Biochemist: The surface in question is a mostly helical patch with an adjoining loop, on a replicative helicase loader/inhibitor from Neobacillus drentensis. The binder is an antibody Fv, with heavy and light chains each numbered straight through from 1.

Target: MIKRETFALLTRITVFYDQFEVNQEKVNLWHEVLREYPLTEIQGNLLTFVRNSSYPPKLAELIACDNRMKRVPTWRKPGIQPPS

Starting design: VH: QVQLTESGPGLVAPSQSLSITCTVSGFSLTDYPIHWVRQPPGKGLEWLVVIFREGYATYNSALKSRLSISKDNSKSQVFLKMNSLQTDDTAMYYCARGYLIEYWGQGTTLTVSS VL: DIELTQSPATLSVTPGDSVSLSCRASQSVARNLHWYQQKSHESPRLLIKYASRSESGIPSRFSGSGSGTDFTLSINSVETEDFGMYFCQQTLTMENTFGGGTKLEIK

Computed backbone of the complex, before any changes:
């Protein structure tokens, strides 16, 4: 994703989580990693994440180790909460 | 040091076009978005447009038909054009940097008068 | 199209008073609401970001609160350098919006 898309993603996280804040440094640093991923993939991961967490995501929790995250049980991935 | 400096014609006749330039230093236009904001005398701030690092722009929907923004990254310059000027376009025009508008230029005054 | 309504339009106070400035959004902006100060003949200055986070170098007497549609900027014990205009801004959308402003003036 491009940097403007990273800002839009971070702004969307603030809608789900009141304590999640966005600043220039966070946009820069998250984009350093997220440039390798399509926005639509990470948005889908966010929507899955918010169903099961009262805490905002860490960057690793939005990044799937497997691009087929929707078809793979989430407990197999680091930083993704197991089903219980 | 981050600096933004606006320059423009100062006085323009009604129905003509405005072109104002924001010259930046201390950072690259390839790294940050740039906004234009205006303030009519004795009035509040009106957001006009943002141009992002990749050249994508979002305009104030009420003014979109009269505004255009462009930039030259190699010259560290951002250009605002506004068509069909009227007397109520008289204002201080600011350029500013960031996803939040964190750094502001000093502004340049535009007067639209016959 | 998100409108921001600031009230009051003018607030006359004596140095040492504590004051609250209101900003109301036409629809929820979550915490994507920021406050600026503009002194006479100066450019605006960012004070508070994301409703309550102070910008670096801002005096502790400035604080922000609120979420959704109702936001407040509070100034504890107003100082003479605090007089001027105060604006709220929303950044939930890429088309940003400023409020109409509140003038803080000496009584």
């Amino acid at each position: 994703m491009i940097k403007r898309e990273t800002f839009a993603l971070l702004t969307r996280i603030t809608v789900f989580y009141d304590q999640f804040e966005v600043n220039q440094e966070k946009v820069n640093l998250w984009h350093e990693v997220l440039r390798e991923y399509p926005l639509t993939e990470i948005q889908g991961n966010l929507l899955t994440f918010v169903r099961n967490s009262s805490y905002p995501p860490k960057l690793a929790e939005l990044i799937a180790c497997d691009n087929r995250m929707k078809r793979v049980p989430t407990w197999r991935k680091p930083g993704i909460q197991p089903p219980s | 040091q981050v600096q933004l400096t606006e320059s423009g014609p100062g006085l323009v006749a009604p129905s003509q076009s405005l072109s104002i330039t924001c010259t930046v230093s201390g950072f690259s236009l390839t790294d940050y978005p740039i906004h234009w904001v205006r303030q009519p005398p004795g009035k509040g701030l009106e957001w006009l447009v943002v141009i992002f690092r990749e050249g994508y722009a979002t305009y104030n929907s009420a003014l979109k038909s009269r505004l255009s923004i462009s930039k030259d990254n190699s010259k560290s310059q951002v250009f605002l054009k506004m068509n069909s000027l009227q007397t109520d376009d008289t204002a201080m025009y600011y350029c500013a940097r960031g996803y939040l508008i964190e750094y502001w230029g000093q502004g340049t005054t535009l007067t639209v008068s016959s | 199209d998100i409108e921001l309504t600031q009230s009051p339009a003018t607030l006359s106070v004596t140095p040492g008073d504590s004051v609250s400035l209101s900003c109301r959004a036409s629809q929820s902006v979550a915490r994507n609401l920021h406050w600026y100060q503009q002194k006479s003949h100066e450019s605006p200055r960012l004070l508070i970001k994301y409703a309550s986070r102070s910008e670096s170098g801002i005096p502790s007497r400035f604080s922000g609160s609120g979420s959704g549609t109702d936001f407040t900027l509070s100034i504890n014990s107003v100082e003479t350098e605090d007089f001027g205009m105060y604006f709220c801004q929303q950044t939930l959308t890429m088309e940003n919006t400023f409020g109409g402003g509140t003038k803080l003036e000496i009584k």

What does the binder hold on to?

Structural biologist: The heavy chain covers the target's first helix, around K3, R4 and F7, and reaches Q24 and V27. The light chain covers T14, V15 and the loop from D18 to V22. All of this is modelled: the structures are computed, and every shift in binding is a prediction, not a measurement.

Biochemist: Start with the light chain, N to I at position 96. This N, in CDR-L3, has no steady contact with the target.

Structural biologist: The predicted effect is strongly negative, so the starting design stays the best design so far. The model finds no reliable placement for I96. With no contact to lose, the interface doesn't explain the size of the drop.

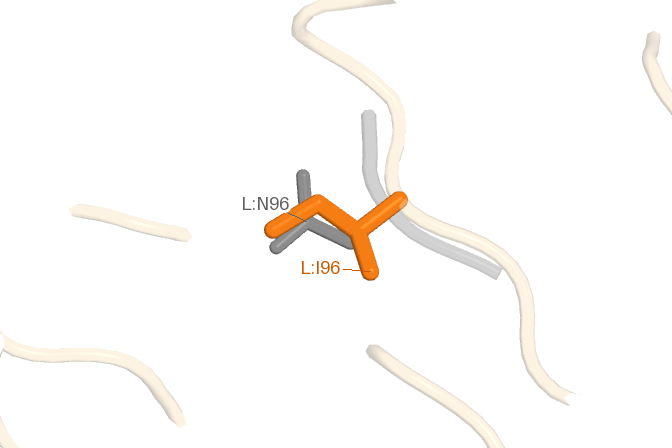
Close-up of N to I at light position 96, old side chain gray and new one orange, with no target residue near enough to be drawn in blue. Dashes in these pictures mark polar contacts in a single prediction; the discussion ignores those that don't recur across predictions.

Biochemist: Now the heavy chain, F to N at position 52. F52 sits in CDR-H2 and lies against the target's R4.

Structural biologist: This replacement is predicted to be very harmful, and it is dropped. N52 has no dependable pose. The likely reason is that a small polar side chain can't replace the broad aromatic surface that F offers R4.

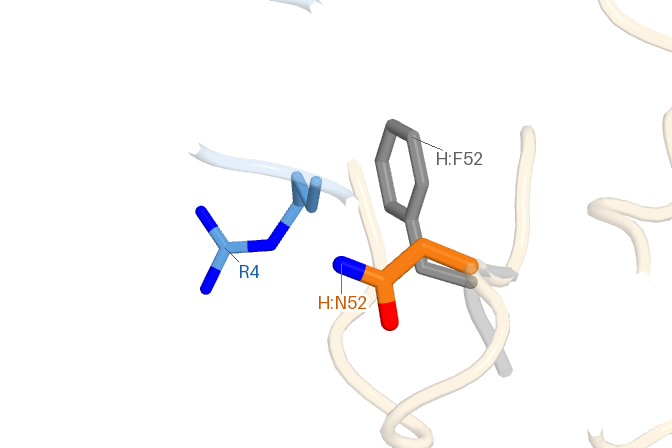
Close-up of F to N at heavy position 52, laid onto the earlier design's pose, with target residue R4.

Biochemist: Next, Y to D at position 32 of the heavy chain, in CDR-H1. The Y rests on the target's Q24.

Structural biologist: Predicted binding is stronger, and D32 is carried forward. The acid forms a hydrogen bond with Q24 where the ring had only packed, which probably suits that polar side chain better.

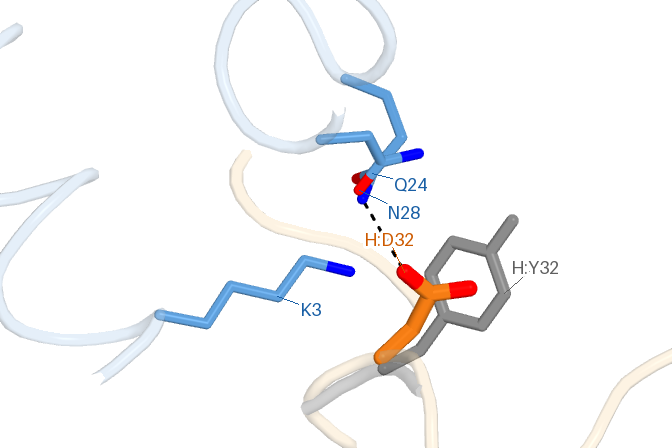
Close-up of Y to D at heavy position 32, with target residues K3, Q24 and N28.

Biochemist: In the light chain, L to F at position 92 of CDR-L3. That L makes only slight contact with T11 and V15 of the target.

Structural biologist: It is predicted to weaken binding, so L92 stays. F92 does pack against V15, so the contacts don't account for the loss; perhaps the bulkier ring fits poorly here.

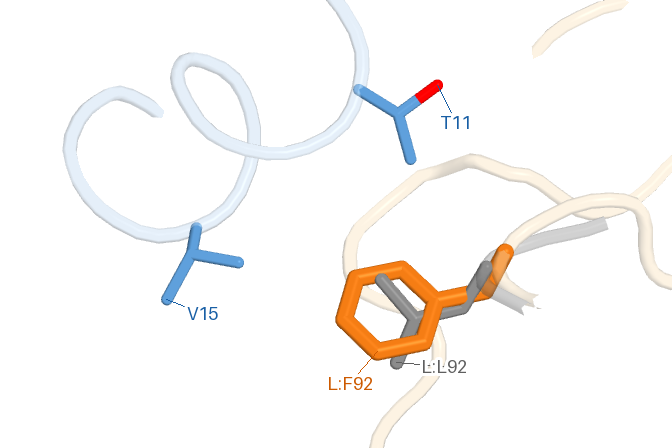
Close-up of L to F at light position 92, with target residues T11 and V15.

Biochemist: Heavy chain again, Y to M at position 99, in CDR-H3. Y99 packs against F7, Q24 and V27 of the target.

Structural biologist: The candidate is predicted to bind far more weakly and is set aside. M99 has no trustworthy pose. M is greasy enough for F7 and V27, but it lacks the aromatic ring and the hydroxyl, and that is the probable cost.

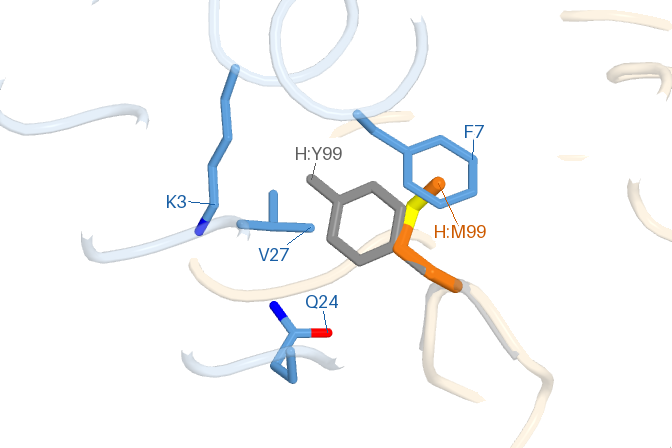
Close-up of Y to M at heavy position 99, laid onto the earlier design's pose, with target residues K3, F7, Q24 and V27.

Biochemist: Same position, same contacts, but Y to N.

Structural biologist: Again the predicted effect is strongly negative, and Y99 remains. N99 can't be placed with confidence either. N is polar where M is greasy, so what the two share, the missing aromatic ring, is the likelier cause.

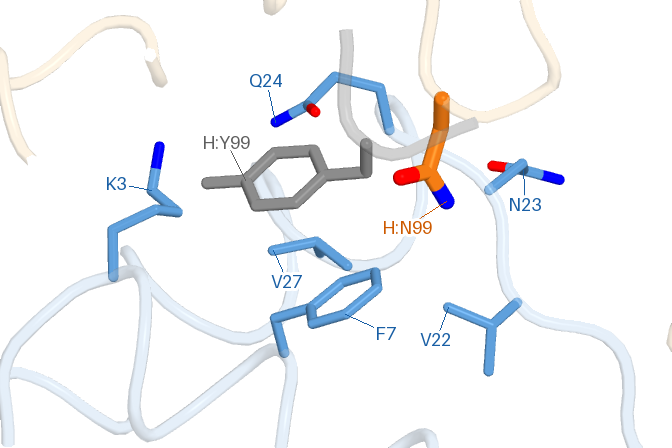
Close-up of Y to N at heavy position 99, with target residues K3, F7, V22, N23, Q24 and V27.

Biochemist: The next candidate has three replacements: heavy Y to N at position 56, light R to F at position 31 and light R to G at position 53. Heavy Y56 lies on the target's R4. Light R31 hydrogen-bonds to the backbone of D18, and light R53 forms a salt bridge with E21.

Structural biologist: Together they are predicted to be highly deleterious, and none is kept. All three new residues lack a settled pose. Both light-chain changes remove a positive charge near target acids, which may well hurt, but the candidate can't say which replacement matters most.

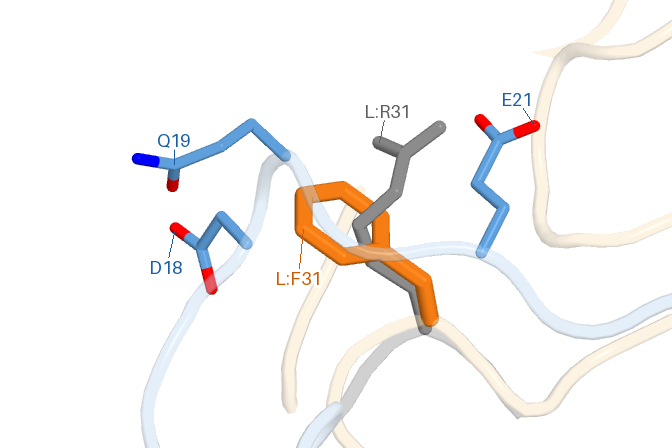
Close-up of R to F at light position 31, laid onto the earlier design's pose, with target residues D18, Q19 and E21.

Biochemist: Light chain, A to F at position 30 of CDR-L1. The A touches V15 on the target.

Structural biologist: This one is predicted to be neutral, and the best design so far keeps its A. F30 still packs against V15, so a larger nonpolar group apparently adds little.

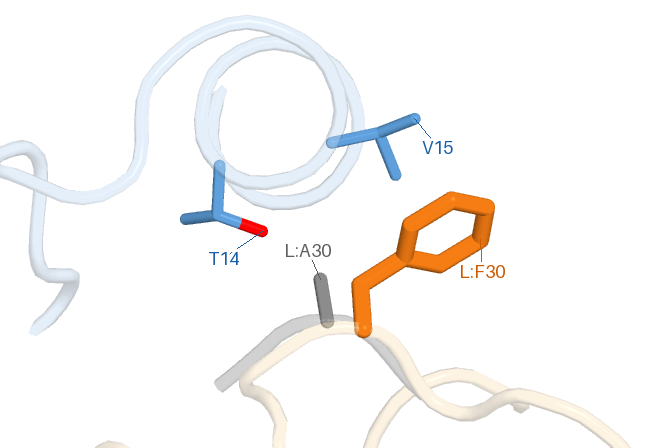
Close-up of A to F at light position 30, with target residues T14 and V15.

Biochemist: Back to light position 92, with its slight contact to T11 and V15, this time L to N.

Structural biologist: Predicted binding is much weaker, and L92 stays. N92 has no reliable pose. A polar side chain is a poor match for V15, though the old contact was too slight to explain so large a drop.

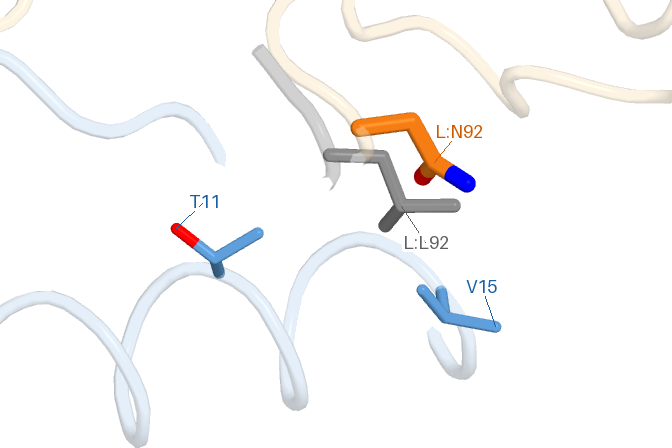
Close-up of L to N at light position 92, with target residues T11 and V15.

Biochemist: Three more together: heavy Y to R at position 56, heavy L to I at position 100 and light T to D at position 91. Y56 rests on R4, L100 just reaches V22, and T91 just reaches T11.

Structural biologist: The set is predicted to be severely harmful and goes no further. None of the new residues is placed confidently. R56 would bring a positive charge up to the target's R4, a plausible problem, but the three effects can't be separated.

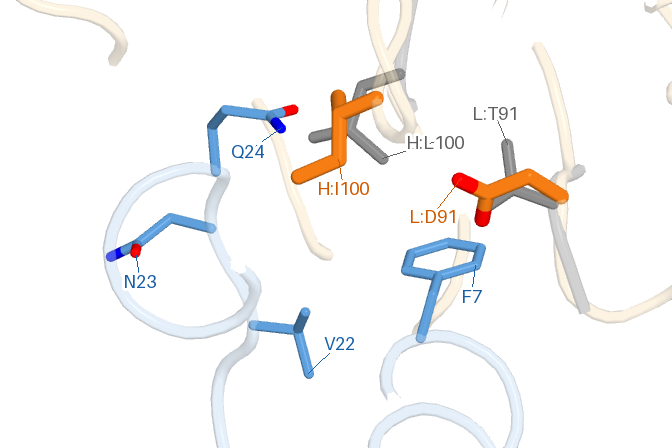
Close-up of L to I at heavy position 100 and T to D at light position 91, with target residues F7, V22, N23 and Q24.

Biochemist: Another three: heavy R to E at position 53, heavy E to D at position 54 and light A to L at position 30. R53 packs on K3 despite their like charges, E54 pairs with R4 and touches I2, and A30 touches V15.

Structural biologist: The combination is predicted to be beneficial, and all three are carried forward. E53 still lies along K3, now with opposite charge, which likely helps. D54 keeps the salt bridge to R4, while L30 has no steady contact. The whole pose shifts too: heavy D32 gains a hydrogen bond to N28 and packs on Q24, heavy Y99 reaches K3, and light N32 loses its hydrogen bond to T14. The gain belongs to the group.

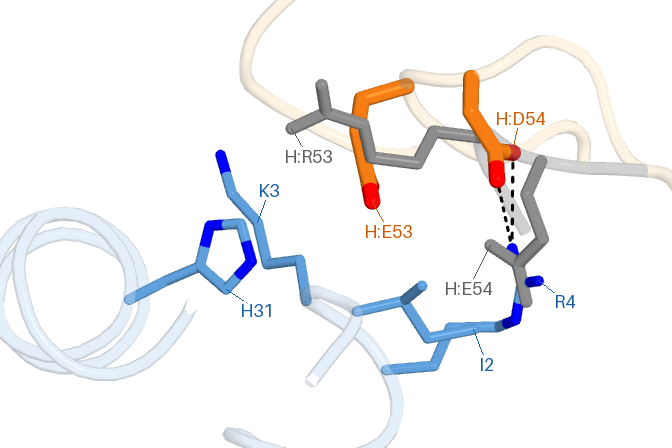
Close-up of R to E at position 53 and E to D at position 54 of the heavy chain, with target residues I2, K3, R4 and H31.

Biochemist: In that new background, heavy L to T at position 100. L100 now packs against F7 and V22.

Structural biologist: It is predicted to be strongly deleterious, so L100 stays. T100 only grazes V22, N23 and Q24. D32 picks up a salt bridge with K3 but lets go of Q24 and N28, and Y99 loses its packing on Q24. The smaller, more polar T probably fills the greasy spot by F7 poorly.

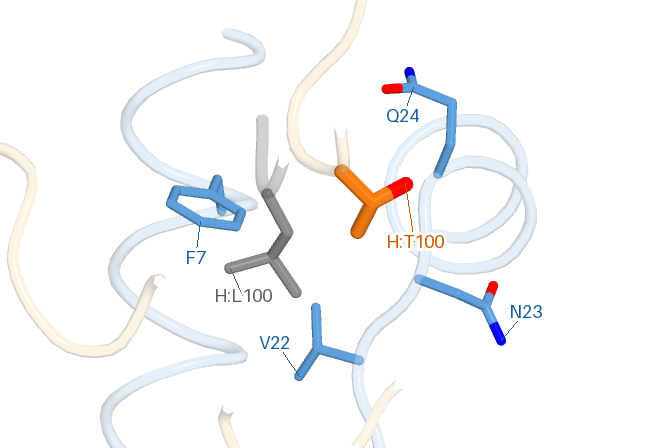
Close-up of L to T at heavy position 100, with target residues F7, V22, N23 and Q24.

Biochemist: Heavy D to N at position 32, heavy Y to D at position 99 and light M to L at position 94, all at once. D32 hydrogen-bonds to Q24 and N28. Y99 packs on K3, R4, F7, Q24 and V27 and hydrogen-bonds to the backbone of R4. M94 packs on R4.

Structural biologist: The predicted effect is strongly negative, and the best design so far is unchanged. No new side chain has a credible pose. Swapping Y99 for a small charged group beside F7 and V27 is a likely contributor, but nothing here isolates it.

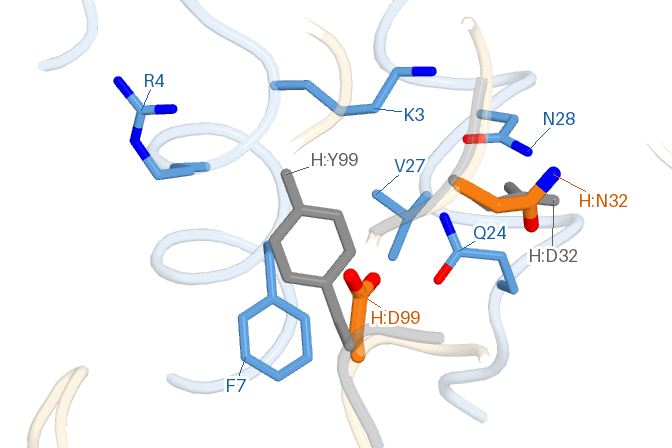
Close-up of Y to D at position 99 and D to N at position 32 of the heavy chain, laid onto the earlier design's pose, with target residues K3, R4, F7, Q24, V27 and N28.

Biochemist: Three in the heavy chain: D back to Y at position 32, P to S at position 33 and Y to E at position 99. D32 and Y99 have the contacts just described, and P33 only brushes Q24.

Structural biologist: Predicted binding is far weaker, and all three are discarded. Again the poses are unreliable. Like D, E puts charge where Y99 had met nonpolar F7 and V27, but the other two changes may share the blame.

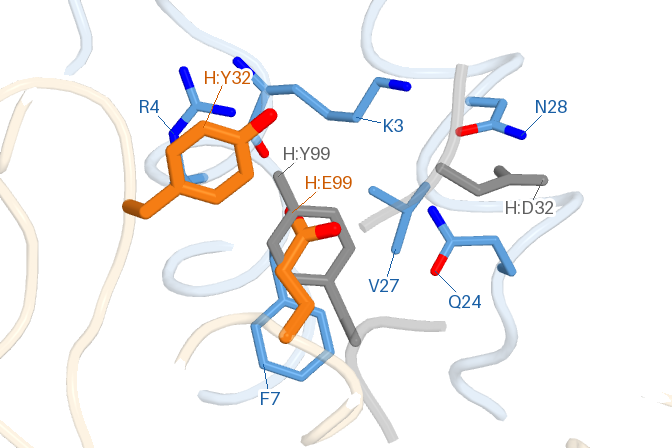
Close-up of Y to E at position 99 and D to Y at position 32 of the heavy chain, with target residues K3, R4, F7, Q24, V27 and N28.

Biochemist: Now heavy D to A at position 54, heavy Y to H at position 99 and light Y to F at position 50. D54 holds R4 by a salt bridge, Y99 is as before, and light Y50 hydrogen-bonds to T11 and packs on T11, T14 and V22.

Structural biologist: This candidate is predicted to be very harmful, and nothing is kept. None of the three is placed with confidence. A54 can't pair with R4 and F50 has no hydroxyl for T11, so both could cost binding, as could H99. Their shares are unknown.

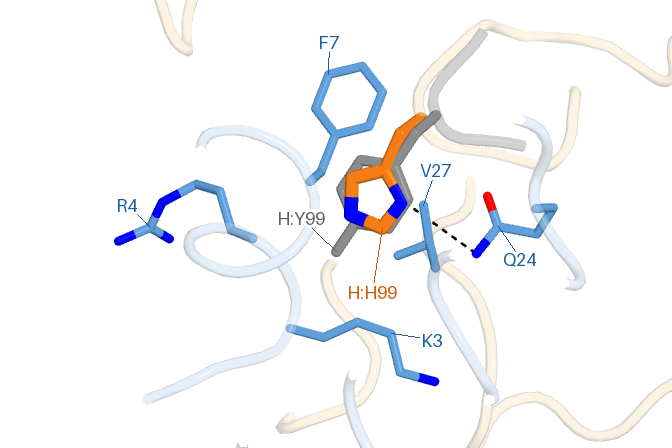
Close-up of Y to H at heavy position 99, with target residues K3, R4, F7, Q24 and V27.

Biochemist: Light chain, E to V at position 55, in CDR-L2. E55 sits near the target's E21, like charge beside like.

Structural biologist: Even so, it is predicted to weaken binding, and E55 stays. V55 makes no steady contact. The visible losses are in the heavy chain: Y99 no longer packs on Q24, and E102 gives up N23 and its hydrogen bond to the Q24 backbone. Why a change at position 55 would do that isn't clear from the contacts.

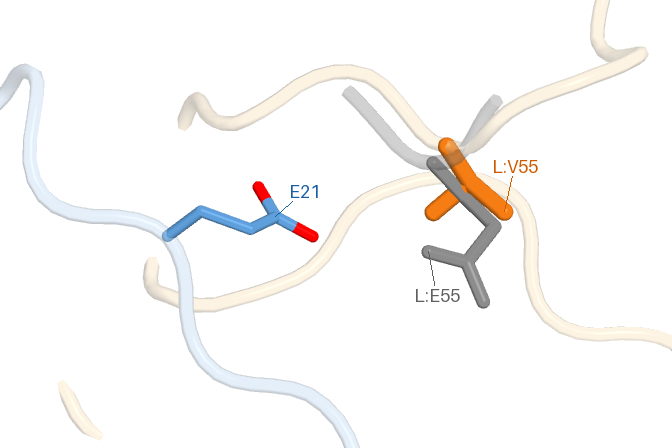
Close-up of E to V at light position 55, with target residue E21.

Biochemist: And light L to F at position 92 once more, now in the current background, where L92 has no steady contact.

Structural biologist: Here it is predicted to be helpful, and F92 is carried forward. F92 has no steady contact either, so the interface doesn't explain the gain. The same replacement looked harmful before the pose shifted, so its effect seems to depend on its surroundings.

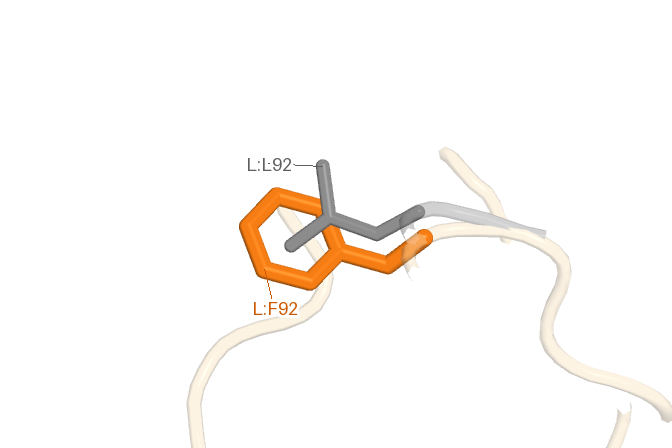
Close-up of L to F at light position 92 in the later background, with no target residue near enough to be drawn.

Biochemist: So where does that leave the best design?

Structural biologist: With five replacements: heavy D32, E53 and D54, and light L30 and F92. It is predicted to bind far more strongly than the starting design, through a confidently modelled interface.

Best design: VH: QVQLTESGPGLVAPSQSLSITCTVSGFSLTDDPIHWVRQPPGKGLEWLVVIFEDGYATYNSALKSRLSISKDNSKSQVFLKMNSLQTDDTAMYYCARGYLIEYWGQGTTLTVSS VL: DIELTQSPATLSVTPGDSVSLSCRASQSVLRNLHWYQQKSHESPRLLIKYASRSESGIPSRFSGSGSGTDFTLSINSVETEDFGMYFCQQTFTMENTFGGGTKLEIK

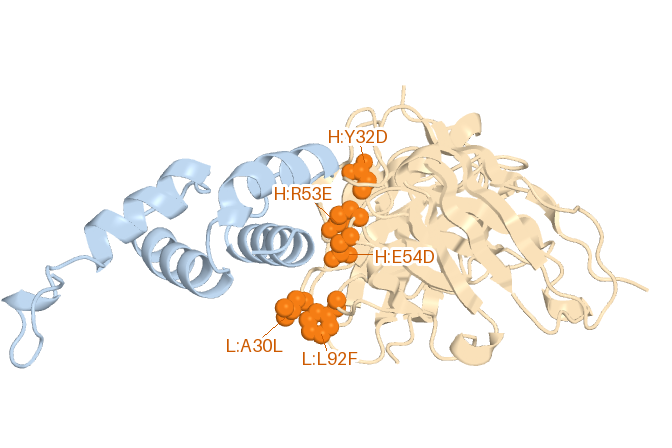
The whole complex, target pale blue and binder pale orange, with the side chains that differ from the start as orange spheres.

Biochemist: What does this target want from a binder, then?

Structural biologist: The predictions favor a heavy chain that matches a basic, partly greasy helix. Position 99 wants Y: M and N each fail alone, and D, E and H fail in company. Position 52 wants an aromatic against R4, and position 100 wants L against F7 and V22, since T is much worse. Acids suit positions 32, 53 and 54, near Q24, K3 and R4, though only the change at 32 was tested alone.

Biochemist: And the light chain?

Structural biologist: There the model pairs K49 and R53 with the target's E21, and Y50 with T11, so basic groups and that Y look worth keeping, though no candidate isolates them. Avoid I at 96 and V at 55, even though the contacts don't show why. At 92, avoid N, and judge F only in its final background. Position 30 tolerates F, while L there was tried only in a group. Above all, avoid trading the aromatic and greasy heavy-chain contacts for small polar side chains.